Mutating a nanobody against a bacterial cyclophilin-like domain

The starting design is a nanobody that rests all three CDR loops on a bacterial cyclophilin-like domain-containing protein.

Target: MDIRVTLDGRAVEADVNDSPAARDLATLLPLTLELRDFDGTERIGYPPRELTTEGAPAPVAARVGDIAYYVPWGNLALFHRDGPSASADLLVLGHIDAAPDRLAGAGRITIEAAS

Starting binder: QVQLVESGGGLVQAGGSLRLSCAASGSISSNNRMGWYRQAPGKERELVAAIINDVTIKYADSVKGRFTISRDNAKNTVYLQMNSLKPEDTAVYYCNFEYLRILDGKYKIDSYWGKGTPVTVSS

Folding the sequences together gives this model.
Amino acid sequence: MDIRVTLDGRAVEADVNDSPAARDLATLLPLTLELRDFDGTERIGYPPRELTTEGAPAPVAARVGDIAYYVPWGNLALFHRDGPSASADLLVLGHIDAAPDRLAGAGRITIEAAS
Amino acid sequence: QVQLVESGGGLVQAGGSLRLSCAASGSISSNNRMGWYRQAPGKERELVAAIINDVTIKYADSVKGRFTISRDNAKNTVYLQMNSLKPEDTAVYYCNFEYLRILDGKYKIDSYWGKGTPVTVSS
């Protein structure tokens, strides 16, 4: 599905995949999240509710630029370094095409539906 | 090692209030989740409320508007204010503390539990 993303008020190219969790995220748009560091590899924020885990595709490892959802704590994660190995607990939802330094420094993300 | 000490449980009439406290001791990391779970006899333990990284608060639907979770960072203590109590709230209430970290290239949650504090709500 088509989305518009800004990091700290500046637009970046991004997309979400067609997974059930990504479509569930789309029902929450527009969404603005404050981001915090995790492990020096992720910027994380917490949506207002949990996303569905039904029908999730086979797990894949998260890579630089990926937007993912960590099921046990219910957070979105923006990876500015390659993430942990593939796990059913981490659902890759999409990708942000921005330089790793831009991702690592992001304090706020806004996600909107494209018109 | 993290040790958790709950207090504040007891017997209360329906419509009443209780305030639970849970003090955490030991080494505390900044990436943590503190919360309250409850377990009624014959039922599975269920989440009541949690506060994640001091910013995000979650409640079970059954307690929204009646229960309030809060945290005192200086004391490493989490509180649960329980108002408008119902007999259905009768359970043992457990404090929970979790860390999220990366170990051997994988996410790992280290989880600690208190011994529980009984709450009985009479009709």

Numbering runs sequentially along each chain. In the binder's CDR3, Leu100 lies against target Phe38, Tyr70 and Trp73, while Tyr107 sits among target Phe38, Tyr70, Pro84 and Leu90 and hydrogen-bonds to target Glu42. In CDR2, Ile52 touches target Tyr46 and Trp73, and Lys58 pairs with target Glu50. CDR1 meets target Phe38 and Trp73.

Every structure and every verdict on binding here is computed, not measured. Each binder mutant is compared with the reference, the best design so far.

Problem: What follows from mutating Asn53 to Phe and Leu100 to Trp?

Solution: The mutant is predicted to bind more weakly, and its placement is uncertain. Phenylalanine cannot keep Asn53's hydrogen bond to target Tyr46, and tryptophan may crowd the aromatic rings around Leu100.

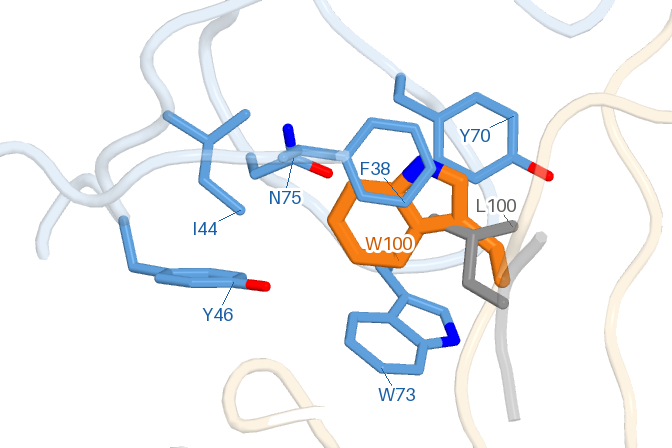
Leu100 to Trp beside target Phe38, Tyr70 and Trp73, with the old side chain gray, the new one orange and target residues blue. In every panel, a dashed line is a polar contact in that particular model; the text counts only contacts that most of the models share.

Problem: How do Arg33 to Val, Lys58 to His, Lys106 to Tyr and Tyr107 to Met fare?

Solution: They bring a large predicted loss, with no reliable pose. Likely costs are Lys58's salt bridge to target Glu50 and Tyr107's hydrogen bond to target Glu42.

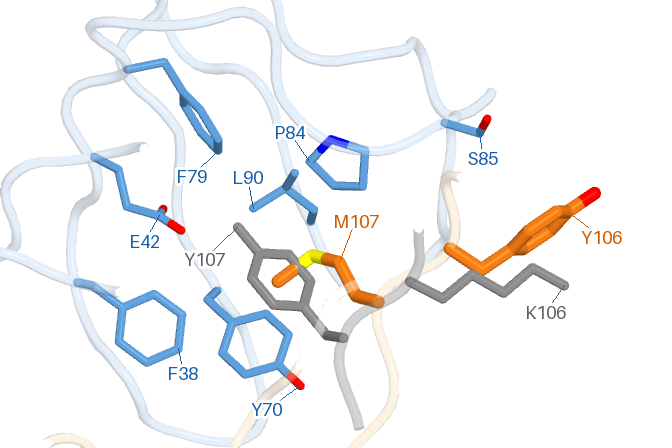
Tyr107 to Met and Lys106 to Tyr near target Glu42, Pro84 and Ser85.

Problem: What about Arg33 to Lys with Thr56 to Arg?

Solution: The modelled interaction gets stronger, and this mutant becomes the reference. Lys33 keeps the contact with target Trp73. Where threonine only leaned on target Tyr46, the longer Arg56 also hydrogen-bonds to the target backbone at Pro47, Arg49 and Gly74. That reach plausibly outweighs a lost bond between binder Glu98 and target Trp73.

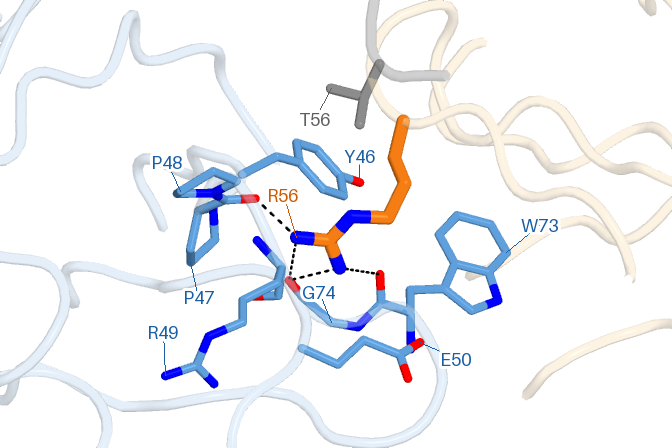
Thr56 to Arg with target Tyr46, Pro47, Arg49 and Gly74.

Problem: What do Leu100 to Trp and Ile102 to Gly do?

Solution: Predicted binding is much weaker, and no dependable structure emerges. Glycine removes the side chain that lay on target Phe38 and Asp39, while tryptophan may again be too bulky.

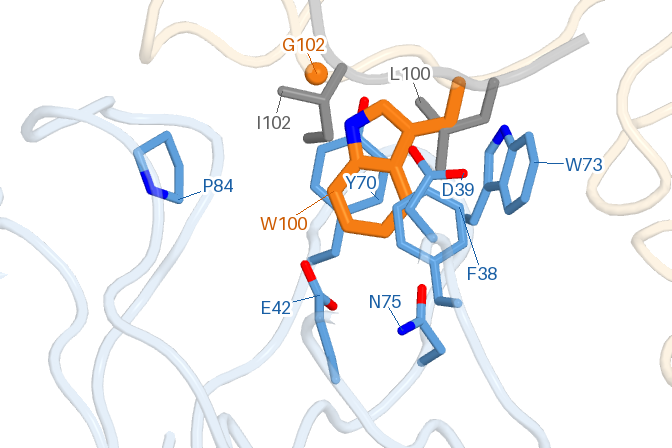
Leu100 to Trp and Ile102 to Gly near target Phe38, Asp39 and Trp73.

Problem: What comes of Ile52 to Thr, Asn53 to Ser, Arg56 to Lys and Lys106 to Val?

Solution: The predicted loss is large, and the pose is unresolved. Three binder side chains around target Tyr46 shrink together, and lysine probably cannot reproduce arginine's several bonds to the target backbone.

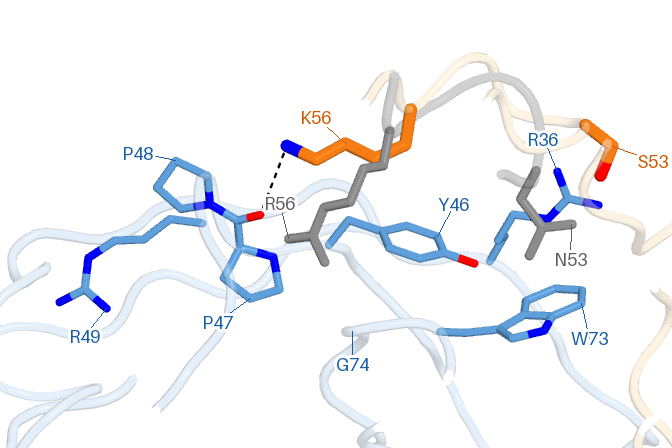
Arg56 to Lys and Asn53 to Ser near target Arg36, Tyr46 and Gly74.

Problem: How does Gly105 to Tyr with Tyr107 to Asp compare?

Solution: The modelled interaction gets far weaker, leaving no trustworthy pose. Aspartate would replace a well-packed ring with a negative charge near target Glu42. Losing glycine might also disturb the backbone bonding to target Ser85.

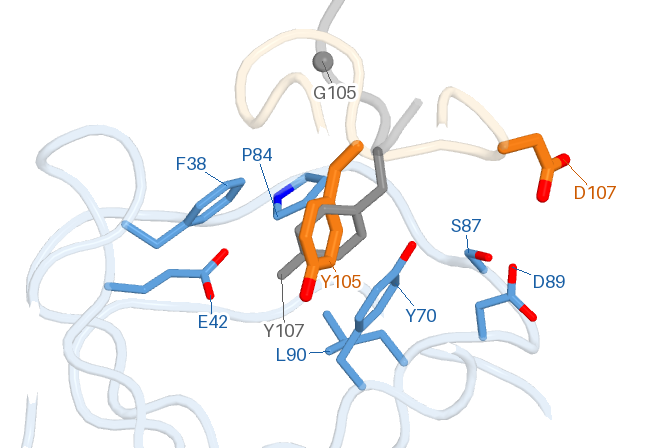
Tyr107 to Asp and Gly105 to Tyr, laid onto the reference pose, near target Glu42, Tyr70 and Pro84.

Problem: What happens with Asn31 to Glu and Leu100 to Trp?

Solution: This is a predicted loss. Glu31 forms a salt bridge with target Arg36 and Trp100 keeps leucine's aromatic neighbours, but binder Arg56 loses its bond to target Arg49 and its packing on target Gly74. The larger ring may nudge the binder out of position.

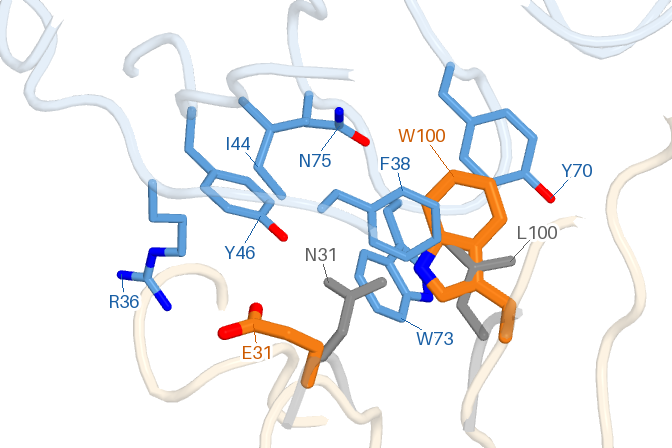
Leu100 to Trp and Asn31 to Glu with target Arg36, Phe38 and Trp73.

Problem: Where do Ile52 to Phe, Tyr99 to Glu, Ile102 to Leu and Ile109 to Leu lead?

Solution: The mutant is predicted to bind much more tightly and becomes the reference. Phe52 sets a ring against target Tyr46 and Trp73, and Leu109 settles onto that same tryptophan, which Glu99 only grazes. Leu102 shifts from target Phe38 to Thr41 and Pro84, its backbone bonding to target Asp39.

Binder Asn31 also bonds to target Asp39, and binder Glu98 regains target Trp73. Binder Arg56 trades its earlier bonds for target Glu50 and the Trp73 backbone. A closer fit around that tryptophan may explain the gain, though no single mutation can be credited.

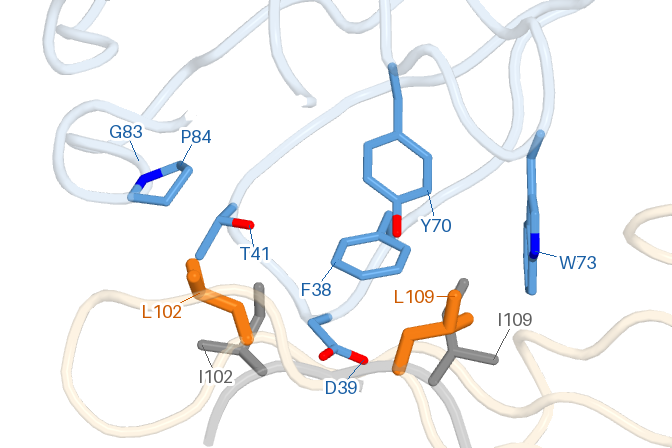
Ile102 to Leu and Ile109 to Leu with target Asp39, Thr41, Trp73 and Pro84.

Problem: What is the effect of Asn31 to Leu and Lys33 to Asp?

Solution: A large predicted loss follows, without a settled pose. Leucine cannot supply Asn31's hydrogen bond to target Asp39, and a short, negative aspartate probably suits target Trp73 less than a long, positive lysine.

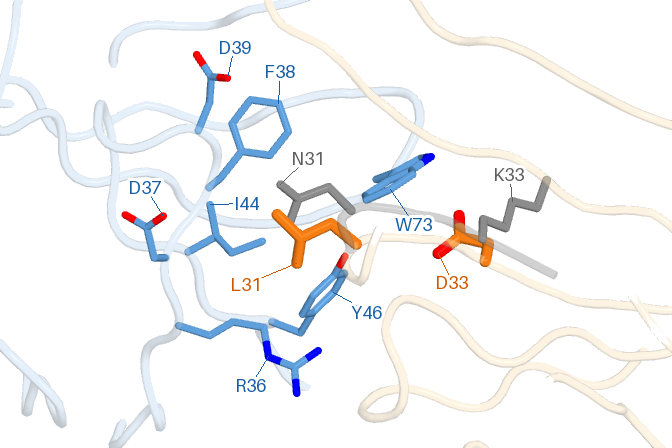
Asn31 to Leu and Lys33 to Asp near target Phe38, Asp39 and Trp73.

Problem: What about Asn31 to Ile, Phe52 to Thr, Arg56 to Lys and Arg101 to Gly?

Solution: Binding is expected to be far weaker. The new geometry is uncertain, but the mutations remove the amide that bonded to target Asp39 and the ring that met target Tyr46 and Trp73.

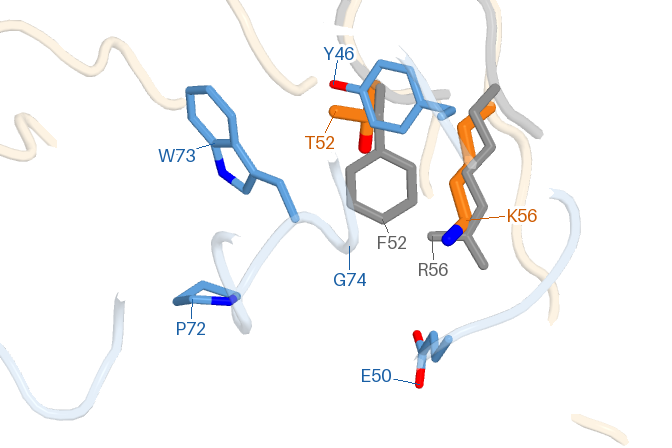
Arg56 to Lys and Phe52 to Thr near target Tyr46, Glu50 and Trp73.

Problem: How do Asn53 to Asp, Arg56 to Leu, Leu102 to Ile and Gly105 to Asn fare?

Solution: Predicted binding is about unchanged, so the reference stays. Both binder salt bridges to target Glu50 disappear, as does Leu102's backbone bond to target Asp39. In apparent compensation, Asp53 pairs with target Arg36, and Asn105 touches target Pro84 and adds hydrogen bonds to target Ser85.

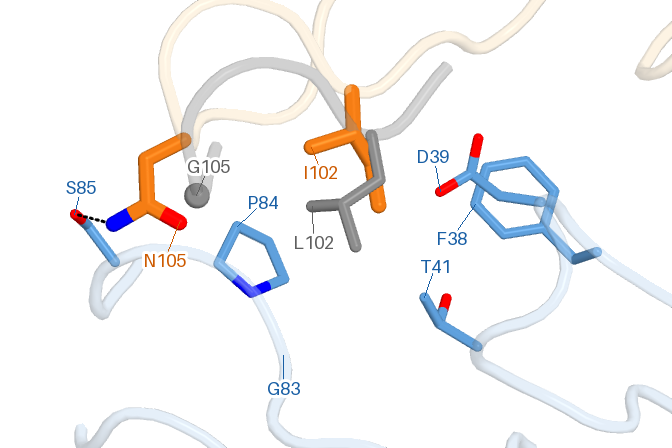
Leu102 to Ile and Gly105 to Asn with target Asp39, Pro84 and Ser85.

Problem: What results from Asn31 to Gly, Phe52 to Tyr, Arg101 to Val and Tyr107 to Ile?

Solution: The modelled interaction weakens sharply, and the binder cannot be placed reliably. Ile107 lacks the hydroxyl for target Glu42 and Gly31 the amide for target Asp39, either of which could matter.

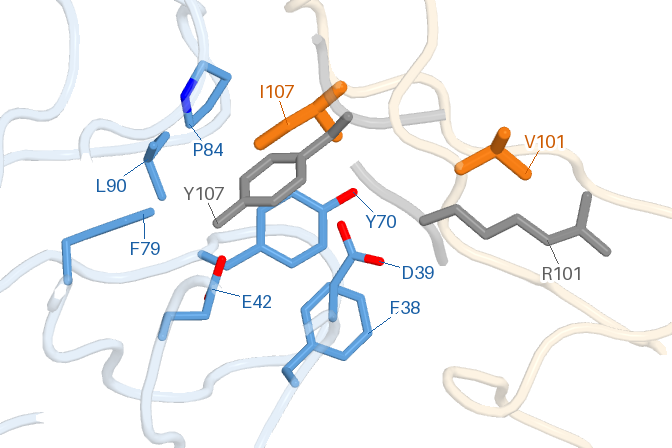
Tyr107 to Ile and Arg101 to Val near target Phe38, Glu42 and Tyr70.

Problem: What do Leu100 to Ile and Tyr107 to Phe do?

Solution: They give a large predicted loss. Ile100 keeps the same neighbours and Phe107 stays in its pocket, but the hydrogen bond to target Glu42 is gone, and binder Leu102 loses its bond to target Asp39 and its contact with Thr41. The missing hydroxyl is a likely cause, although isoleucine's different branching may contribute.

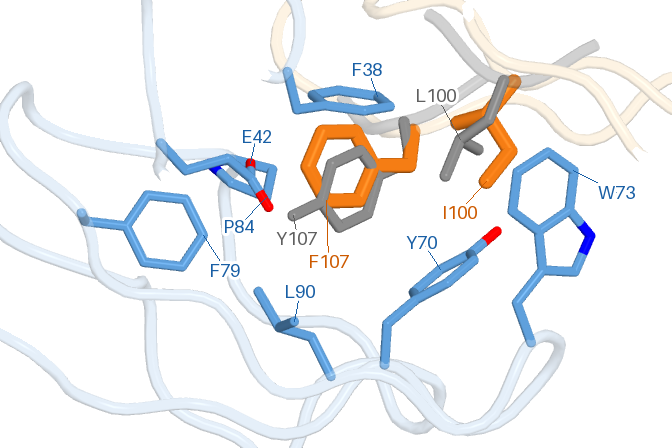
Tyr107 to Phe and Leu100 to Ile with target Phe38, Glu42, Tyr70 and Trp73.

Problem: How do Asn32 to Tyr, Phe52 to Arg, Asn53 to Gln and Glu98 to Val compare?

Solution: This mutant is predicted to bind much more weakly and has no clear pose. All four positions border target Trp73, where losing Phe52's ring and Glu98's hydrogen bond is probably costly.

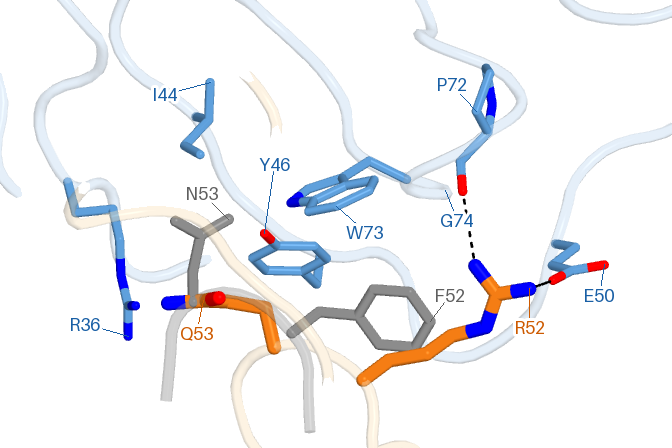
Asn53 to Gln and Phe52 to Arg near target Arg36, Tyr46 and Trp73.

Problem: What follows from Asp54 to Leu, Val55 to Glu, Leu100 to Thr and Leu109 to Gln?

Solution: Computed binding falls steeply, and the arrangement is in doubt. Three nonpolar side chains that covered target Phe38, Tyr46, Tyr70 and Trp73 turn polar, likely a poor match for those rings.

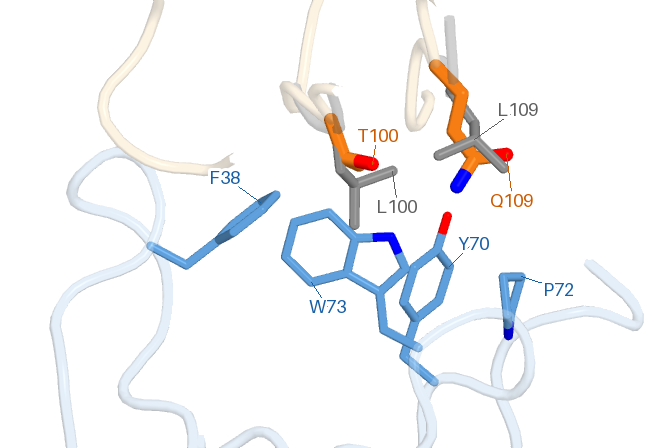
Leu100 to Thr and Leu109 to Gln near target Phe38, Tyr70 and Trp73.

Problem: What happens with Asn31 to Asp and Leu102 to Asn?

Solution: The modelled interaction gets weaker. Asp31 exchanges a hydrogen bond to target Asp39 for a salt bridge to target Arg36. Asn102 bonds to target Asp39 but gives up leucine's packing on target Thr41 and Pro84, which the polar contacts may not repay.

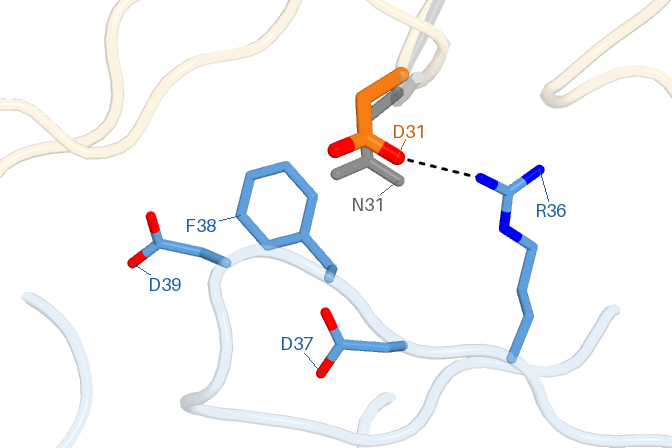
Asn31 to Asp with target Arg36, Phe38 and Asp39.

Problem: What comes of Asn31 to His, Phe52 to Tyr, Tyr107 to Gly and Leu109 to Pro?

Solution: The predicted loss is large, with no credible pose. Glycine would empty the pocket that Tyr107 fills, and proline may distort CDR3 beside target Trp73.

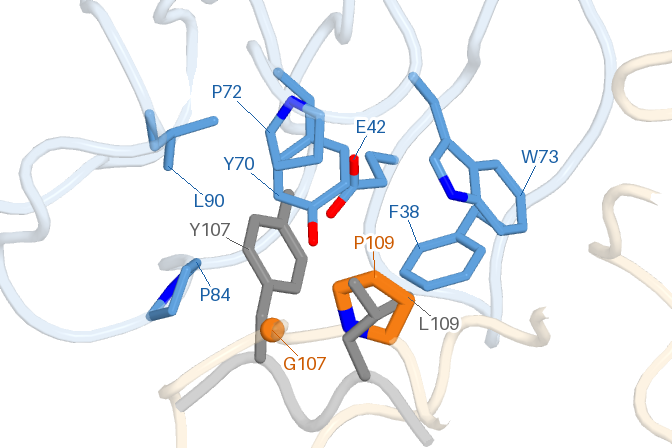
Tyr107 to Gly and Leu109 to Pro near target Glu42, Tyr70 and Trp73.

The best design overall carries Arg33 to Lys, Ile52 to Phe, Thr56 to Arg, Tyr99 to Glu, Ile102 to Leu and Ile109 to Leu. It is predicted to bind much more tightly than the start, through a confidently modelled interface.

Final binder: QVQLVESGGGLVQAGGSLRLSCAASGSISSNNKMGWYRQAPGKERELVAAIFNDVRIKYADSVKGRFTISRDNAKNTVYLQMNSLKPEDTAVYYCNFEELRLLDGKYKLDSYWGKGTPVTVSS

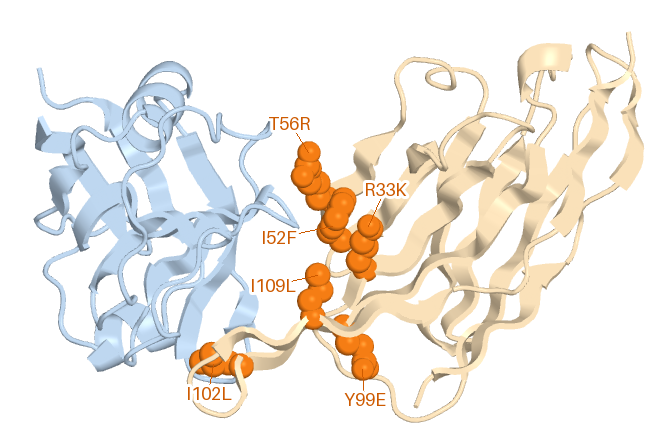
The final complex, with the target pale blue, the binder pale orange and side chains that differ from the start as orange spheres.

The predictions favor a binder that covers the target's Phe38, Tyr46, Tyr70 and Trp73 with fitted nonpolar side chains: phenylalanine at binder position 52 and leucine at 100 and 109, with another leucine at 102 reaching target Pro84. They favor tyrosine at binder 107, offering both a ring for the pocket and a hydroxyl for target Glu42.

Around this core, they favor binder Asn31 for target Asp39, Asn53 for target Tyr46, Lys33 and Glu98 for target Trp73, and a backbone at 105 that pairs with target Ser85. Positive charges at binder 56 and 58 suit target Glu50, though other contacts appear able to replace those bridges.

They disfavor replacing binder Tyr107, enlarging or reshaping Leu100, and making the core polar. An acid at binder 31 reaches target Arg36, yet both mutants carrying one show predicted losses. Because the mutations always come in groups, each single-position preference remains an inference.